# Design review: an antibody Fv against a bacterial ester cyclase

A helical glutamate stood out on this bacterial ester cyclase as the meeting point of the starting antibody's heavy chain (HC) and light chain (LC). All structures and binding changes described here were computed, not measured in the laboratory.

Target sequence: MTESRALRALREAIVLEHMESQNDHDFDTSLNTFPHPRYEIMASGQVLDGVDAVRAYWQRTRAAFPDQRNKVIDVHHADDAVIVEFELQGTHLGSLIGEEVTGRSFKVRMVGFFLFDKDVLVCQRVYGDTATVMAQLGMLKVPEKF

Starting Fv: VH: QVQLQESGPGLVKPSETLSLTCTVSGFSVKYVNVHWVRQAPGKGLEWLGVIKPRGSILYNTPFTSRLTISVDTSKNQFSLKLSSVTAADTAVYYCARWKSSAFDHWGQGTLVTVSS VL: EIVLTQSPDFQSVTPKEKVTITCRASQSVGSYLHWYQQKPDQSPKLLIKHRQTLESGIPSRFSGSGSGTDFTLTINSLEAEDAATYYCQQSDDLIWTFGQGTKLEIK

This is the structural model for those sequences.
Amino acid sequence: MTESRALRALREAIVLEHMESQNDHDFDTSLNTFPHPRYEIMASGQVLDGVDAVRAYWQRTRAAFPDQRNKVIDVHHADDAVIVEFELQGTHLGSLIGEEVTGRSFKVRMVGFFLFDKDVLVCQRVYGDTATVMAQLGMLKVPEKF
Amino acid sequence: QVQLQESGPGLVKPSETLSLTCTVSGFSVKYVNVHWVRQAPGKGLEWLGVIKPRGSILYNTPFTSRLTISVDTSKNQFSLKLSSVTAADTAVYYCARWKSSAFDHWGQGTLVTVSS
Amino acid sequence: EIVLTQSPDFQSVTPKEKVTITCRASQSVGSYLHWYQQKPDQSPKLLIKHRQTLESGIPSRFSGSGSGTDFTLTINSLEAEDAATYYCQQSDDLIWTFGQGTKLEIK
């Protein structure tokens, strides 16, 4: 096994541990996948730096979508990142940003960039399709064509 | 310390209902799924089903008409009932925790024999 | 339902041998394929999750590989205590399934 192949296997294991612990609502395990937790939420421009900020974000999203789950579709490796294409789904059972609760469900494709320094996870940068989620929740009409 | 323990009668008559309890400790049942799996003597493992934290239930297809899975969170207990049993339902019954992409903890199993 | 077919069903093995067990899925399960060891009269024990990730406390002589439909469990230098039945399991579909098992016995 080459050193590069071993590094990619280790990084993938860390990323999958992070993502599967999110499905278990085991945020302690999720936090332990980085020495310094950091999320960058590209849809809003938020930077969540440190344990308290990241945990609070997860608690808010699970309060709004208690059944939120991810399913990995594909995993790609770059020199300093693991890029995950995944499906996110949930049911709107609590208010996230002050909106009325719809009781509707969403299922959307997302991309996560897990940024690494060698075998150390330093950040998750998340790209999401907020317009599709809002449309599926009945909060936005999205054109079928651009 | 994570523990799962199955309990229930070891002998059940044909056509009656098999009823088992899994008592758990060392983790919260609020977020973590516990599944039921069985193994007929000398045979392989067979997944039976799960009740998820939000109350949705999945059963393996052959059991959808006979199987009931439930949870009592105040007692940290999961229950399994299998109705109209036959000799084919003789098996060791396990409860197992699904966490971090695997069945990482299993009960010791309890043998249920279906016999007249 | 996704059917997992293991090969072989049974194998007599000699200590220090390299042993290979395969698991074929009837449709792609991506990386959602896991391996368990079960010794006589014991509960199953997790060996490998997500095709290749070794569980903590499992000896490094165990390894997993593959993706999609074809997966392999390898024991690189068999020890006598590795005589057991090995199962693959998929968690890709809503209905989860196990392979039929592969029994290893010492010659």

Numbering runs sequentially along each chain. Binder residues are marked HC or LC, and unmarked ones, such as that glutamate, Glu20, belong to the target. Each step was made on the running best, initially the starting Fv.

## CDR-H3 and the neighbouring light-chain contacts

Step 1 combined LC Tyr32His and LC Thr53Ser. The tyrosine had rested against Lys71 and Val72 and hydrogen-bonded to the Val72 backbone, while the threonine touched Ala13. Introducing the pair sharply decreased predicted affinity. No reliable pose emerged. Histidine may have been too short to reach the target backbone, though neither substitution was tested alone.

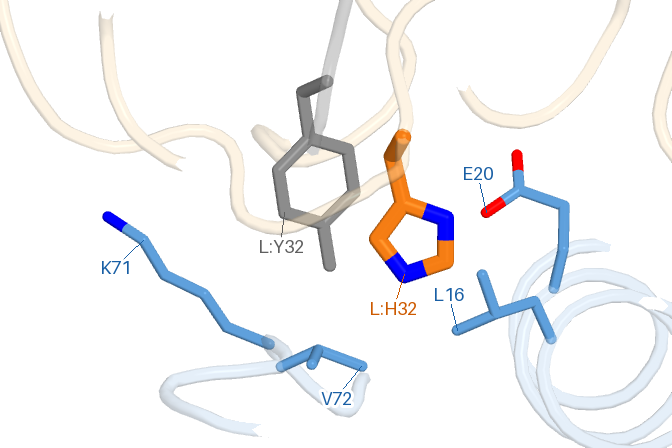
LC Tyr32His near Leu16, Glu20, Lys71 and Val72, with the old side chain gray, the new one orange and target residues blue. The close-ups each come from a single predicted structure, whose polar contacts are dashed; the text counts only contacts that most of the models share.

Step 2 made HC Lys99Gly and HC Ser101Phe. The lysine had formed a salt bridge with Asp26, and the serine had hydrogen-bonded to Glu20. The resulting binder was predicted to grip far less firmly than the running best. Its placement was uncertain, but a lost charge pair or crowding near Glu20 could have been responsible.

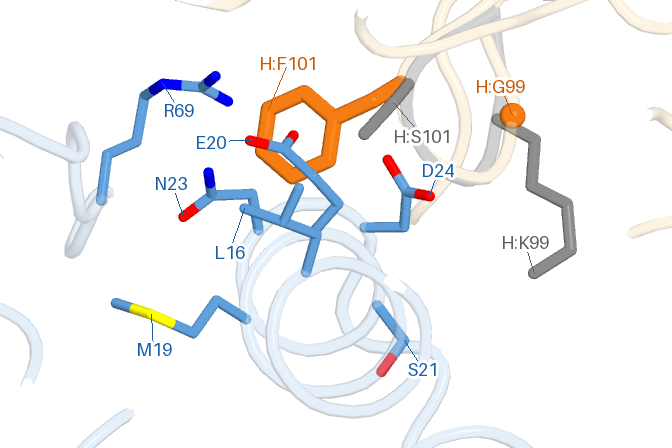
HC Ser101Phe and HC Lys99Gly laid onto the earlier pose, near Glu20, Asp24 and Arg69.

Step 3 paired HC Ser101Asn with LC Tyr32Glu, replacing the hydrogen-bond partners of Glu20 and Val72, respectively. In modelled binding, the variant was severely impaired and had no dependable pose. Glutamate probably made a poor stand-in for an aromatic ring, and asparagine may have fitted badly against Glu20.

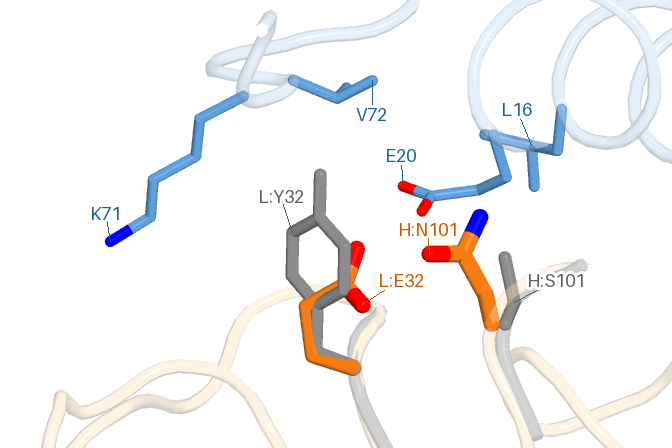
LC Tyr32Glu and HC Ser101Asn laid onto the earlier pose, near Glu20, Lys71 and Val72.

Step 4 introduced HC Trp98His and HC Ser100Ile. The tryptophan had only grazed Asp24, to which the serine made a backbone hydrogen bond. These substitutions greatly decreased computed affinity. The complex could not be modelled with confidence, so crowding of the helix by the branched isoleucine remained only a possibility.

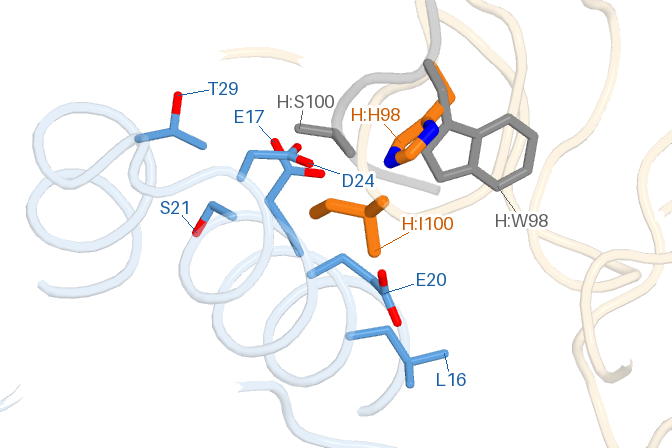
HC Ser100Ile and HC Trp98His laid onto the earlier pose, near Glu20, Ser21 and Asp24.

## The light chain between helix and strand

Step 5 tested LC Thr53Tyr, where threonine had sat against Ala13. It yielded a binder expected to hold the target far less firmly. No clear pose resulted, but the space facing the helix was probably too tight for an aromatic ring.

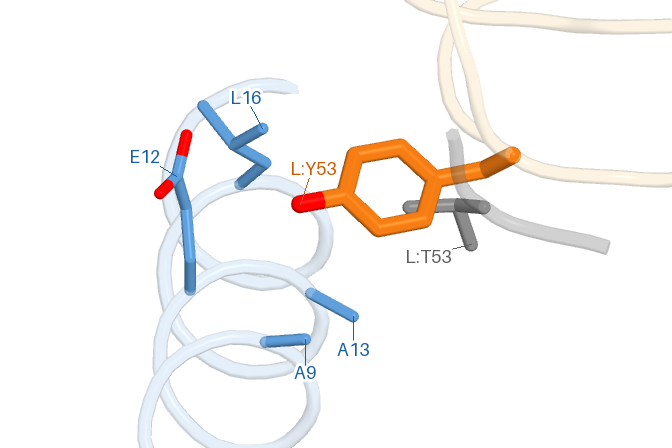
LC Thr53Tyr beside Ala9, Glu12, Ala13 and Leu16.

Step 6 made LC Ser31Val, replacing a serine with no consistent target contact. Predicted binding was greatly improved, and the variant became the running best. The valine packed against Val72, probably covering a nonpolar surface that serine suited poorly. Elsewhere, LC Gln52 gained contact with Ala9 and a hydrogen bond to Glu12, while HC Arg54 lost contact with Pro66.

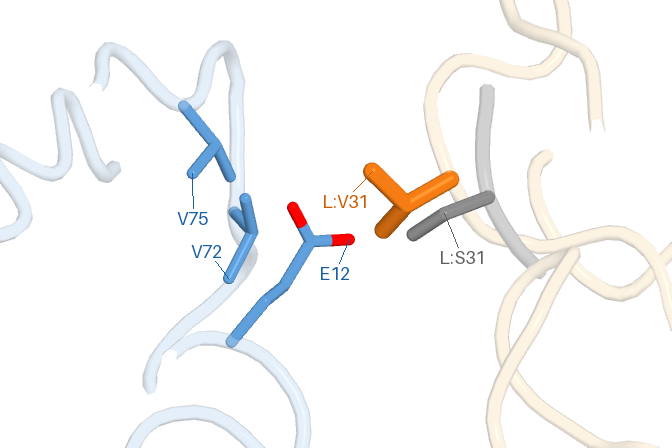
LC Ser31Val beside Glu12, Val72 and Val75.

## Around Lys71 and Leu16

Step 7 combined LC His50Lys and LC Asp92Trp. The histidine had lain against Leu16 and Glu20, and the aspartate had held Lys71 through a salt bridge and a backbone hydrogen bond. Introducing both decreased predicted affinity steeply and left no trustworthy pose. A flexible lysine may have failed to reproduce the packing of the compact ring.

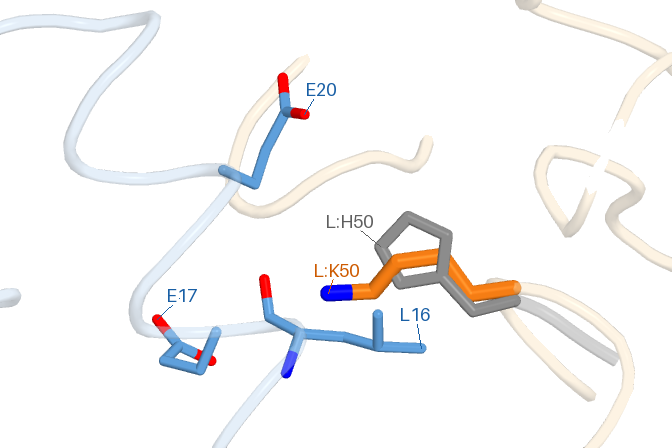
LC His50Lys beside Leu16, Glu17 and Glu20.

Step 8 again replaced the Lys71 partner through LC Asp92Trp, now with HC Ser100Gly, which removed a serine hydrogen-bonded to Asp24. This binder was predicted to grip about as firmly as the running best and was not kept. The tryptophan retained the backbone hydrogen bond and lay against Lys71 and Ile73, but the glycine only brushed Asp24, and LC Gln52 lost contact with Ala9. Tolerance of tryptophan here suggested that LC His50Lys had been the main liability in step 7.

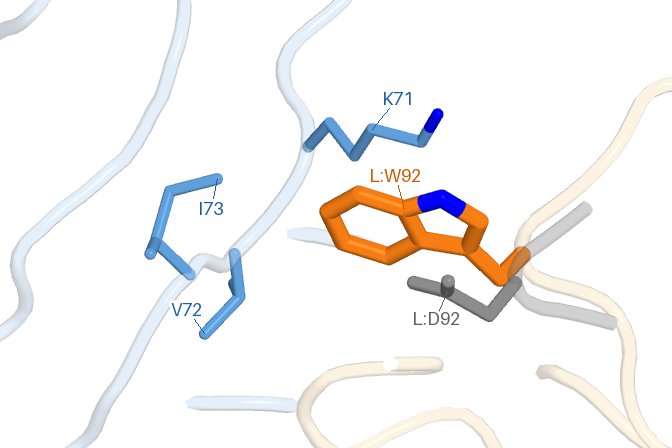
LC Asp92Trp beside Lys71, Val72 and Ile73.

Step 9 made HC Tyr31Lys and LC Tyr32Trp. The first tyrosine had touched His25, and the second Lys71 and Val72. Computed binding was badly impaired, with no convincing pose. Lysine may have given up the ring contact with His25, or the larger tryptophan may have fitted poorly against the strand.

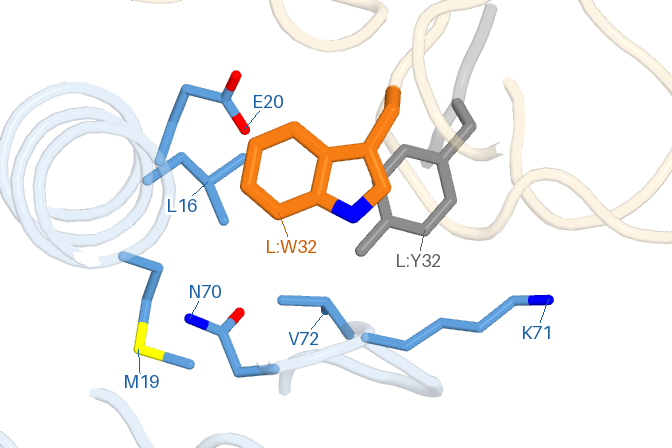
LC Tyr32Trp near Leu16, Met19, Lys71 and Val72.

Step 10 paired LC Tyr32Met with LC His50Arg, removing one ring from Lys71 and Val72 and another from Leu16 and Glu20. The pair decreased predicted affinity. Methionine still touched Val72 but lacked the hydrogen bond and the Lys71 contact. Arginine kept Leu16 and formed a salt bridge with Glu17, to which HC Ser100 also gained a hydrogen bond. These polar additions apparently did not make up for the rings.

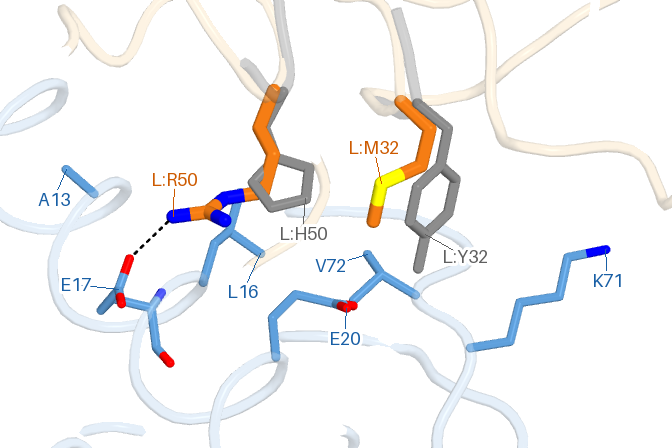
LC His50Arg and LC Tyr32Met near Leu16, Glu17, Glu20, Lys71 and Val72.

## CDR-H2, CDR-H3 and CDR-L3

Step 11 combined HC Arg54Asn and LC Ile95Pro. The arginine had leaned on Asp67, while the isoleucine had no stable target contact. The resulting binder was predicted to grip more firmly and became the running best. Neither new residue consistently touched the target, although packing against Glu20 passed from HC Ser101 to HC Ser100. The contacts did not explain the gain or show which substitution supplied it.

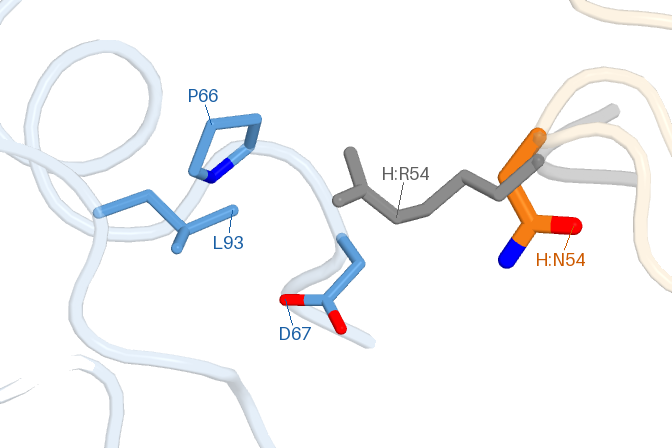
HC Arg54Asn near Pro66, Asp67 and Leu93.

Step 12 tested HC Lys99Met, replacing the salt-bridge partner of Asp26. Modelled binding was essentially unchanged, and the lysine stayed. Methionine settled against Asp24, so either the salt bridge contributed little or the new packing compensated. Loss of that charge alone therefore seemed unlikely to explain step 2.

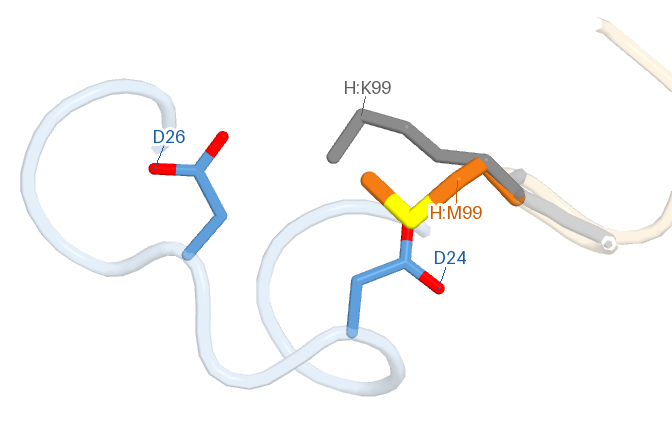
HC Lys99Met beside Asp24 and Asp26.

Step 13 made HC Leu58Asp and HC Trp98Glu, at positions with no persistent target contact in the running best. Introducing them increased predicted affinity, and both were carried forward. The glutamate formed a salt bridge with Arg69, while the aspartate found no steady partner. The new charge pair was the likeliest explanation, although the substitutions were not separated.

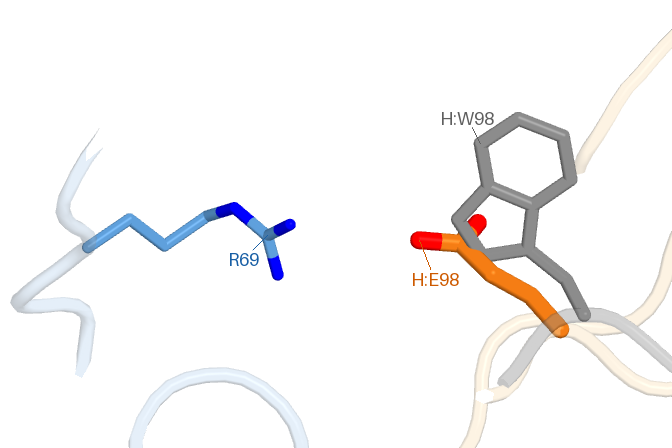
HC Trp98Glu beside Arg69.

Step 14 tested LC Asp92Gly, removing the side chain paired with Lys71. It yielded a binder expected to grip about as firmly as the running best, and the aspartate stayed. Glycine preserved the backbone hydrogen bond to Lys71, while LC Thr53 lost contact with Ala13. As in step 8, the salt bridge appeared dispensable.

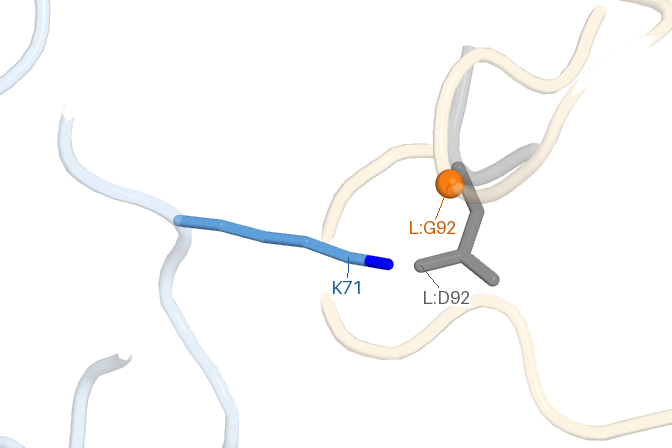
LC Asp92Gly beside Lys71.

## The whole interface

The overall best design came from step 13 and carried LC Ser31Val, LC Ile95Pro, HC Arg54Asn, HC Leu58Asp and HC Trp98Glu. Its predicted binding was far better than that of the starting Fv, and its interface was modelled with confidence.

Final Fv: VH: QVQLQESGPGLVKPSETLSLTCTVSGFSVKYVNVHWVRQAPGKGLEWLGVIKPNGSIDYNTPFTSRLTISVDTSKNQFSLKLSSVTAADTAVYYCAREKSSAFDHWGQGTLVTVSS VL: EIVLTQSPDFQSVTPKEKVTITCRASQSVGVYLHWYQQKPDQSPKLLIKHRQTLESGIPSRFSGSGSGTDFTLTINSLEAEDAATYYCQQSDDLPWTFGQGTKLEIK

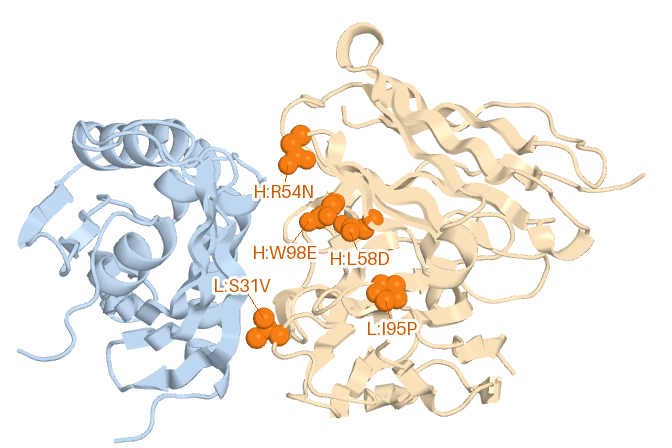
The final complex, with the target pale blue, the binder pale orange and side chains that differ from the start as orange spheres.

The predictions favored nonpolar and ring-shaped side chains across Leu16 and Val72. Valine at LC 31, which touched both in the final model, gave the clearest single gain. Tyrosine was preferred at LC 32, where it combined packing with a hydrogen bond to the Val72 backbone, and histidine at LC 50, against Leu16 and Glu20. Every variant replacing either ring fared worse, although each carried a second substitution.

Along the helix, the models favored small residues: threonine at LC 53 and serines at HC 100 and HC 101, facing Glu20 and Asp24, with glycine tolerated at HC 100 in one pairing. Glutamate at HC 98 appeared to suit Arg69. The best design also retained HC Tyr31 against His25 and the LC Arg51 salt bridge to Glu12, though neither was tested in isolation.

LC 92 accepted very different residues while its backbone bond to Lys71 persisted, and HC 99 accepted methionine. The predictions argued against a large aromatic at LC 53 and, less directly, against bulk at HC 100 or HC 101 and against trading the light-chain rings for charged side chains.